The problem at this site was how to cover an exposed, greasy stretch of helix while accommodating the charged and polar side chains beside it. The target was 3-oxoacyl-ACP synthase from Bacillus, possibly just one domain of it, and the binder was a nanobody. All structures and binding effects here were computed, not measured.

Target: MIQEQTKIPRPILTQDAKERIENKLLISYLGEEEVLLTYYKDGYLYKNYITVADINPLNKTITCTDVVFHNQRMFKFGDVVEVE

Starting nanobody: QVQLQESGGGLVEAGGSLRLSCLGSGLSLSLYIMGWFRQAPGKEREFVASISSSGGSTNYADSVKGRFTISRDNAKNTVYLQMSSLKPEDTAVYYCAGITSLLQKVWGQGTQVTVSS

The two are predicted to dock like this:
């Protein structure tokens, strides 16, 4: 069976969700804790296990290390939808 | 000088309880998201619990949910970890740590918890 995916608009987060996400990102950065990051890109949601290697408040970005492939990726704060 | 001092660790039988304390000096813990981490010999440090600066939000590792409770008393500049139903696998050095929204980090020296079977 071929599964079709329809693009979604960028999710709008409540202020409480934004604060919860920020706290979890800060704790991951503090303790090198692995977290499941959900992010929005080009109409879709993606999930990856990562650790937060750096936070840049001026550029509003995070740098994450992928747990499986160990490569680093940069994400904008605004693209993060959930942290578990 | 900004410091965290853990206390309350020790030897306890399986099924027992301990309360860890983390006292801040030279800093106001009310500005910090605070957490507990632990490291057993030969293992990587792992997250145990965290609490928001206001105390309104907590988070726990799955392995301790329902058994451990993090709390804070900002007036005493102290964070606590109440540990109940302790298991031998909870044996570790427990570290108190915190971070601000300005990315300032602070770590304690650790306190040993040993749970005997």

Numbering runs sequentially along each chain, not by an antibody scheme. Substitutions always refer to the binder.

## Variant 1: S53->R

Let's talk about S53->R, at a CDR2 serine that had no steady contact with the target. It was predicted to help binding, and the variant became the best design so far. The arginine only grazed target L26, which hardly explained the gain, though its charge may have suited the nearby acidic residues.

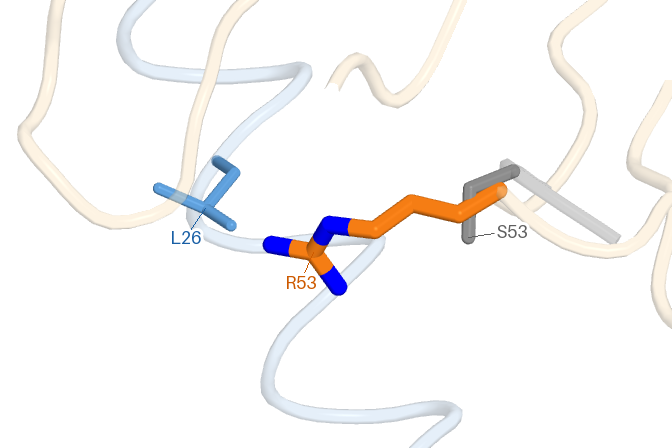
S53->R beside target L26, with the old side chain gray, the new one orange and target residues blue. Only one of the repeated predictions is pictured each time, with dashes for its possible hydrogen bonds; the text follows the consensus of the predictions, so the two can differ.

## Variant 2: S52->I/G98->I

S52 in CDR2 had brushed target N23, and G98 in CDR3 had brushed target L30. The modeled complex suggested that S52->I/G98->I greatly loosened binding versus the best design so far. No reliable pose emerged. Either branched side chain might have crowded its position.

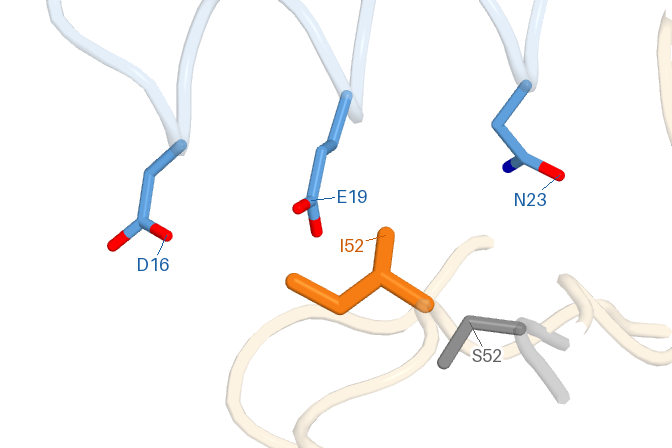
S52->I with target D16, E19 and N23.

## Variant 3: S50->P/S52->T

In CDR2, S50 had rested against target I27, and S52 had lightly touched target N23. After S50->P/S52->T, the predicted affinity was much lower. Both contacts persisted, so they did not explain the drop. Proline, which lacks a backbone NH, may have disturbed the strand leading into the loop.

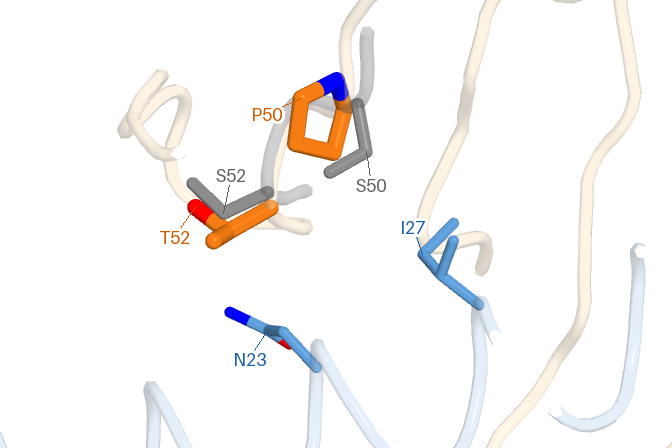
S50->P/S52->T with target N23 and I27.

## Variant 4: I33->Y/G98->I

Next came I33->Y/G98->I. I33 in CDR1 had packed against target N23, L26 and I27, while G98 had skimmed target L30. The pair was predicted to hurt binding badly, and the binder could not be placed confidently. Both failures containing G98->I hinted at little room there, though tyrosine could also have been too bulky.

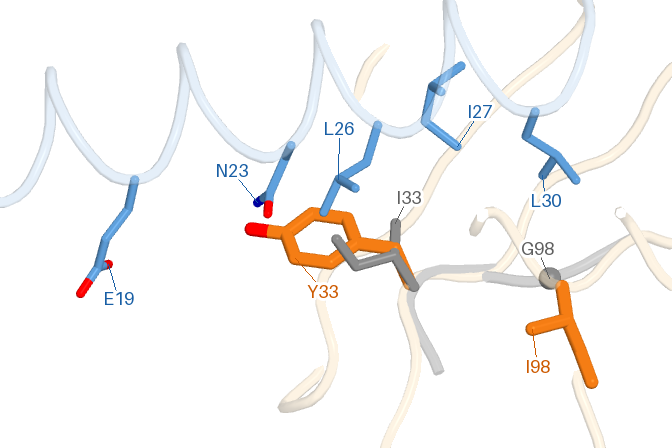
I33->Y/G98->I laid onto the earlier design's pose, with target E19, N23, L26, I27 and L30.

## Variant 5: R53->E/L103->G

R53 had grazed target L26, and L103 in CDR3 had lain against target Y29, I55 and P57. Modeling suggested that R53->E/L103->G left binding far looser. Binder E53 sat close to target E19, a plausible source of repulsion. G103 barely reached target Y29, and framework W107 lost its packing on target G31. This variant could not separate the charge reversal from the lost leucine.

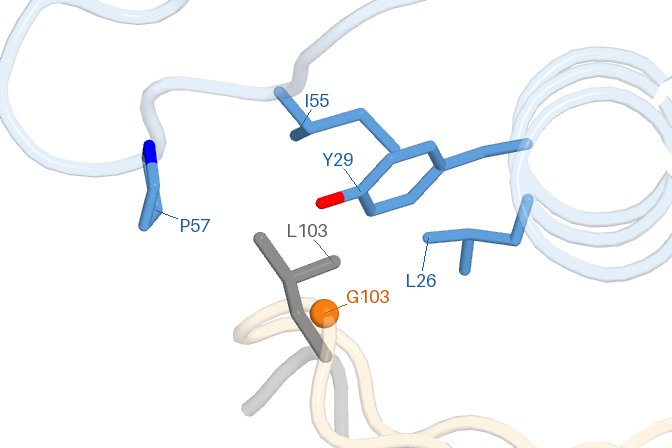
L103->G with target L26, Y29, I55 and P57.

## Variant 6: I99->G/L103->Y

I99 in CDR3 had covered target L26, Y29 and L30, with L103 on target Y29, I55 and P57. After I99->G/L103->Y, the computed affinity was much lower, and no dependable pose was found. Removing the isoleucine probably uncovered the hydrophobic center of the site, although the tyrosine may have contributed.

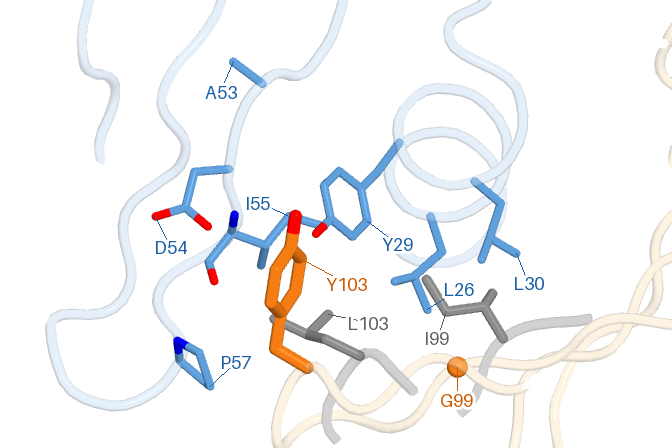
I99->G/L103->Y with target L26, Y29, L30, A53, D54, I55 and P57.

## Variant 7: S57->W

Consider S57->W, at a CDR2 serine with no lasting target contact. It left predicted binding about the same and was not kept. The tryptophan packed on target D16, E19 and R20 and hydrogen-bonded to E19, while binder R53 gained a salt bridge to target E22. The cost of stripping water from those charged groups may have offset the new contacts.

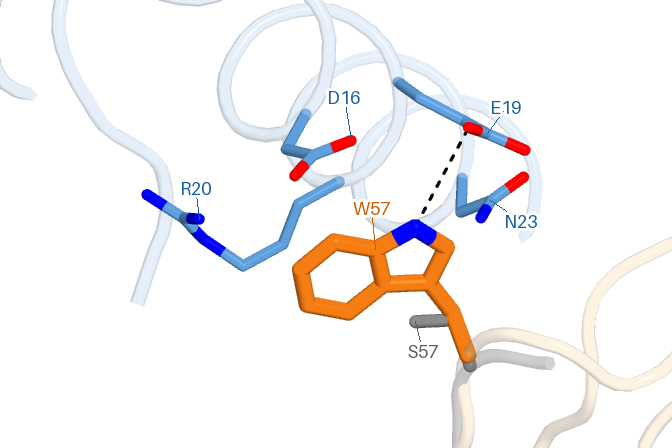
S57->W with target D16, E19, R20 and N23.

## Variant 8: G98->D

G98 had only just touched target L30. The model suggested that G98->D alone loosened binding sharply, and it gave no trustworthy pose. Together with the isoleucine variants, this implied that the position needed glycine's small size or backbone freedom. A carboxylate would also be a poor neighbor for leucine.

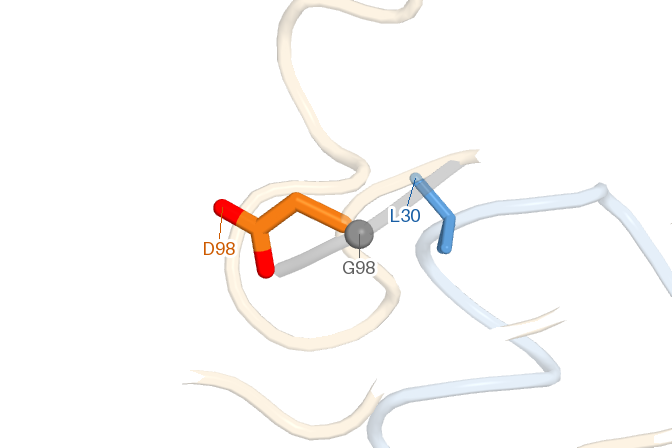
G98->D laid onto the earlier design's pose, with target L30.

## Variant 9: I99->W/L103->Y

I99 had sat on target L26, Y29 and L30, and L103 on target Y29, I55 and P57. After I99->W/L103->Y, the expected affinity was far lower, with no convincing placement of the binder. The rings may not have fit where aliphatic side chains had. Since variant 6 shared L103->Y, position 99 could not be blamed alone in either case.

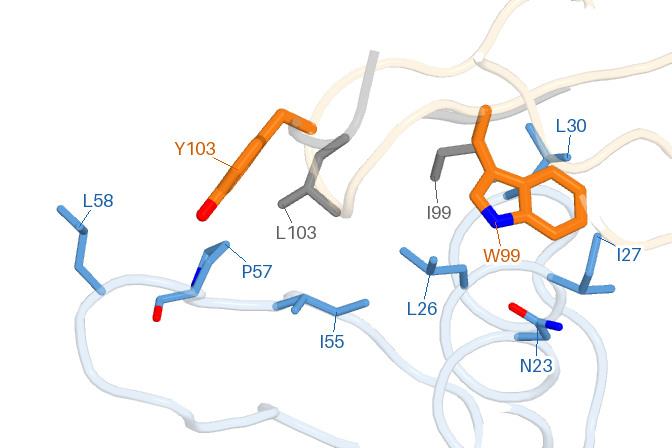
I99->W/L103->Y laid onto the earlier design's pose, with target N23, L26, I27, L30, I55, P57 and L58.

## Variant 10: I33->R

Now take I33->R, which replaced the side chain lying on target N23, L26 and I27. It was predicted to hurt binding severely, and the pose became uncertain. A long, charged residue was probably a poor match for this closely packed, mostly nonpolar spot.

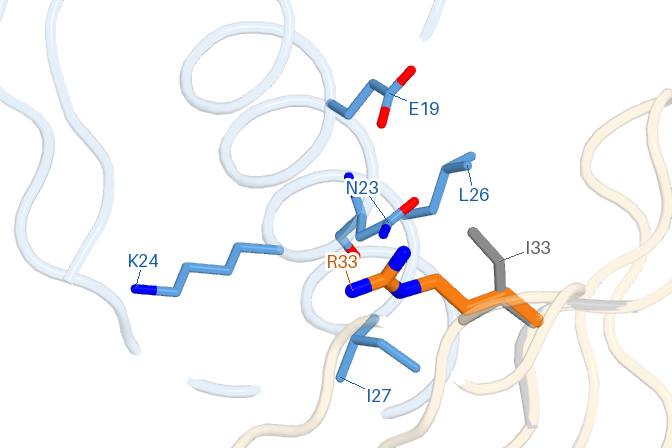
I33->R laid onto the earlier design's pose, with target E19, N23, K24, L26 and I27.

## Variant 11: I33->Q/I99->L

These isoleucines had flanked target L26, with I33 also on target N23 and I27, and I99 on target Y29 and L30. The modeled complex suggested that I33->Q/I99->L made binding much looser. No reliable pose resulted. Glutamine's polarity, leucine's different branching, or both could have spoiled the fit.

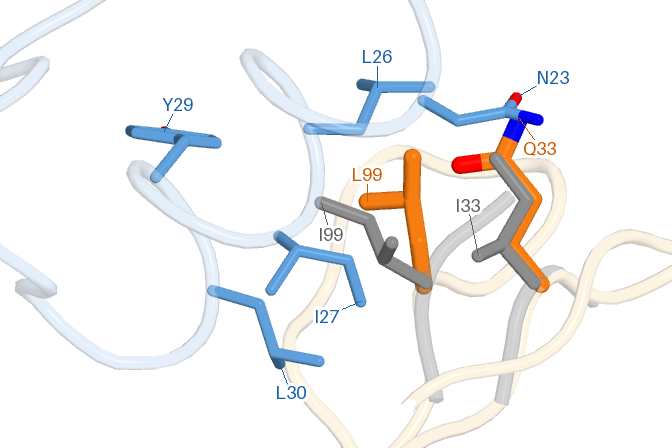
I33->Q/I99->L laid onto the earlier design's pose, with target N23, L26, I27, Y29 and L30.

## Variant 12: L31->F

L31 in CDR1 had made no consistent target contact. After L31->F, the predicted affinity was about the same, and the leucine stayed. Phenylalanine made no steady contact either, so the position seemed to lie outside the interface.

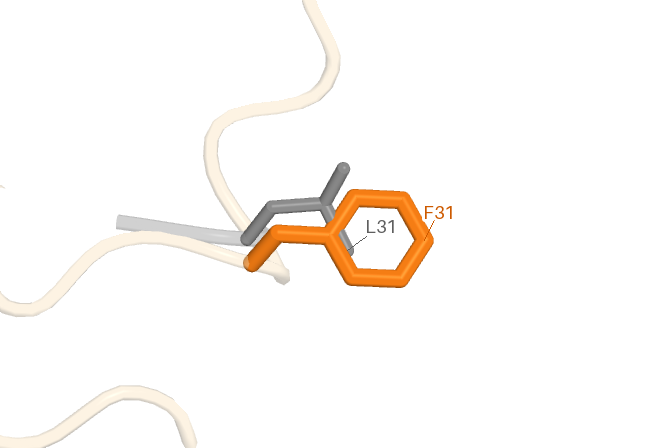
L31->F, with no target residue close enough to be drawn.

## Variant 13: S54->Q/S57->Y

Let's look at S54->Q/S57->Y, at CDR2 serines that had not steadily engaged the target. The pair was predicted to help binding, giving a new best design so far. Q54 still made no steady contact, but Y57 packed on target R20 and N23, and R53 formed a salt bridge with target E22. That bridge had also appeared with tryptophan at 57 without a gain, so tyrosine's fit or an indirect effect of Q54 may have made the difference.

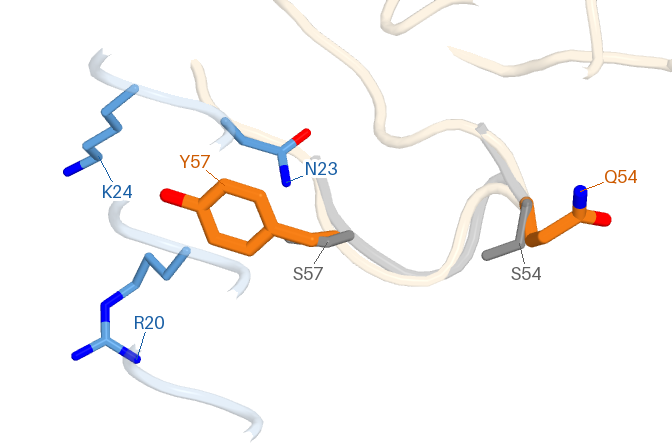
S54->Q/S57->Y with target R20, N23 and K24.

## Variant 14: I33->T/K105->L

I33 had packed on target N23, L26 and I27, and K105 in CDR3 on target Y29 and L30. Modeling suggested that I33->T/K105->L loosened binding versus the best design so far. The pose shifted, with T33 hydrogen-bonding to target E22 and touching N23, and L105 lying on target Y29 and I55.

Framework F37 picked up target L26 and I27, but binder F47, S50 and A97 lost target E33, I27 and L30, respectively. Binder E44 also approached the like-charged target E32. The new arrangement apparently cost more than it recovered.

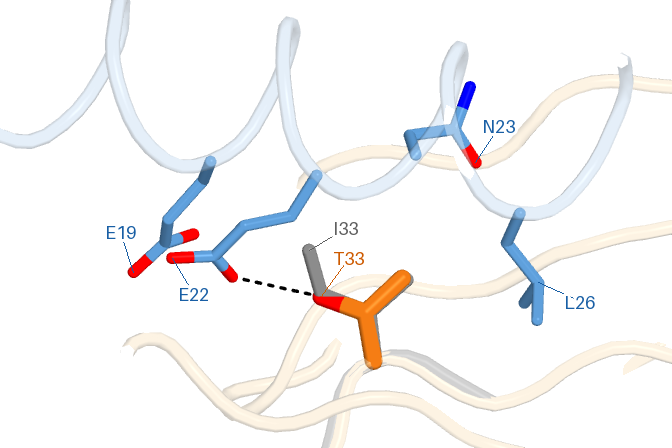
I33->T with the old binder laid onto the new pose, showing target E19, E22, N23 and L26.

## Variant 15: I33->V/L103->G

I33 had contacted target N23, L26 and I27, and L103 had contacted target Y29, I55 and P57. After I33->V/L103->G, the predicted affinity was higher, and both substitutions were carried forward. V33 kept target L26 and I27 but released N23, while G103 only brushed target Y29. Binder S50 now hydrogen-bonded to target N23, and S52 packed against and hydrogen-bonded to target E19.

The shorter valine may have let CDR2 settle closer, though neither substitution was tested alone. Since L103->G was tolerated here, R53->E became the likelier culprit in variant 5.

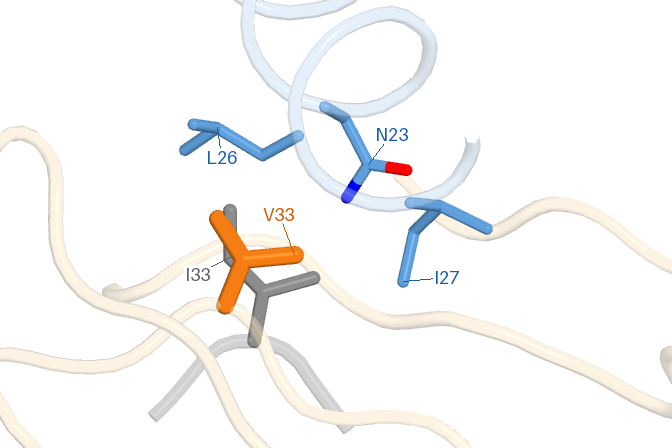
I33->V with target N23, L26 and I27.

## Variant 16: S50->Y/S52->Y

Then there was S50->Y/S52->Y. S50 had hydrogen-bonded to target N23 and packed on I27, while S52 had hydrogen-bonded to and packed on target E19. The pair was predicted to hurt binding greatly. Y50 touched target I27 and Y52 touched target N23, but both hydrogen bonds vanished. V33 also lost target L26, and Y57 lost target E19 and N23. The rings probably propped the loop away from the helix.

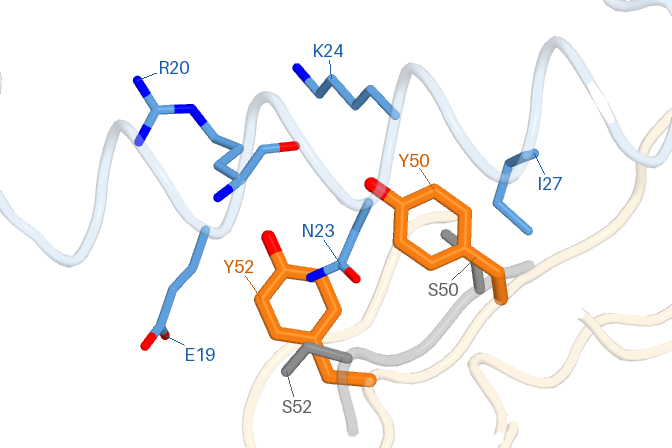
S50->Y/S52->Y with target E19, R20, N23, K24 and I27.

## What the target wanted

The best design overall was variant 15, carrying I33->V/S53->R/S54->Q/S57->Y/L103->G. Its predicted binding was far better than the start's, with a confidently modeled interface.

Final nanobody: QVQLQESGGGLVEAGGSLRLSCLGSGLSLSLYVMGWFRQAPGKEREFVASISRQGGYTNYADSVKGRFTISRDNAKNTVYLQMSSLKPEDTAVYYCAGITSLGQKVWGQGTQVTVSS

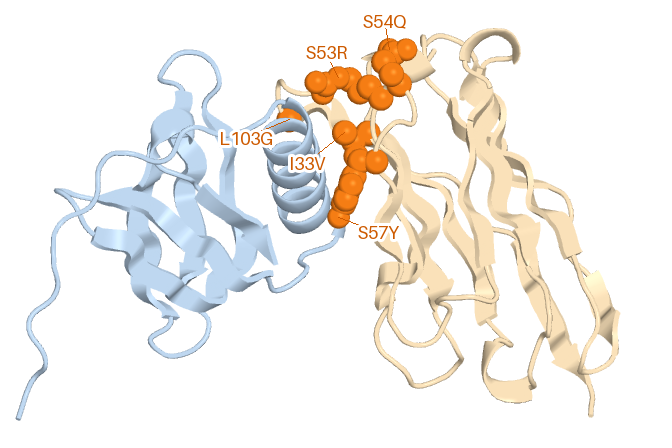
The whole final complex, with the target pale blue, the binder pale orange and side chains that differ from the start as orange spheres.

The predictions favored compact nonpolar side chains over target L26, I27, Y29 and L30, supplied by binder V33, A97 and I99, with glycine kept at 98. Framework F37, F47 and W107, never varied, extended that cover, and the F47 backbone hydrogen-bonded to target E33. Binder K105 packed on target Y29 and L30 and hydrogen-bonded to the Y29 backbone. Binder L102 touched target P57, and position 103 could do without a side chain, at least alongside V33.

At the polar end of the helix, the predictions favored small hydroxyl side chains at binder 50 and 52 for target N23 and E19, arginine at 53 for target E22, and tyrosine at 57 across target E19, R20 and N23. They argued against a side chain at 98 and a charge at 33. With less certainty, because the substitutions came in pairs, they also disfavored polar or bulky residues at 33, replacing I99, tyrosine at 103, an acid at 53, and larger residues at 50 and 52.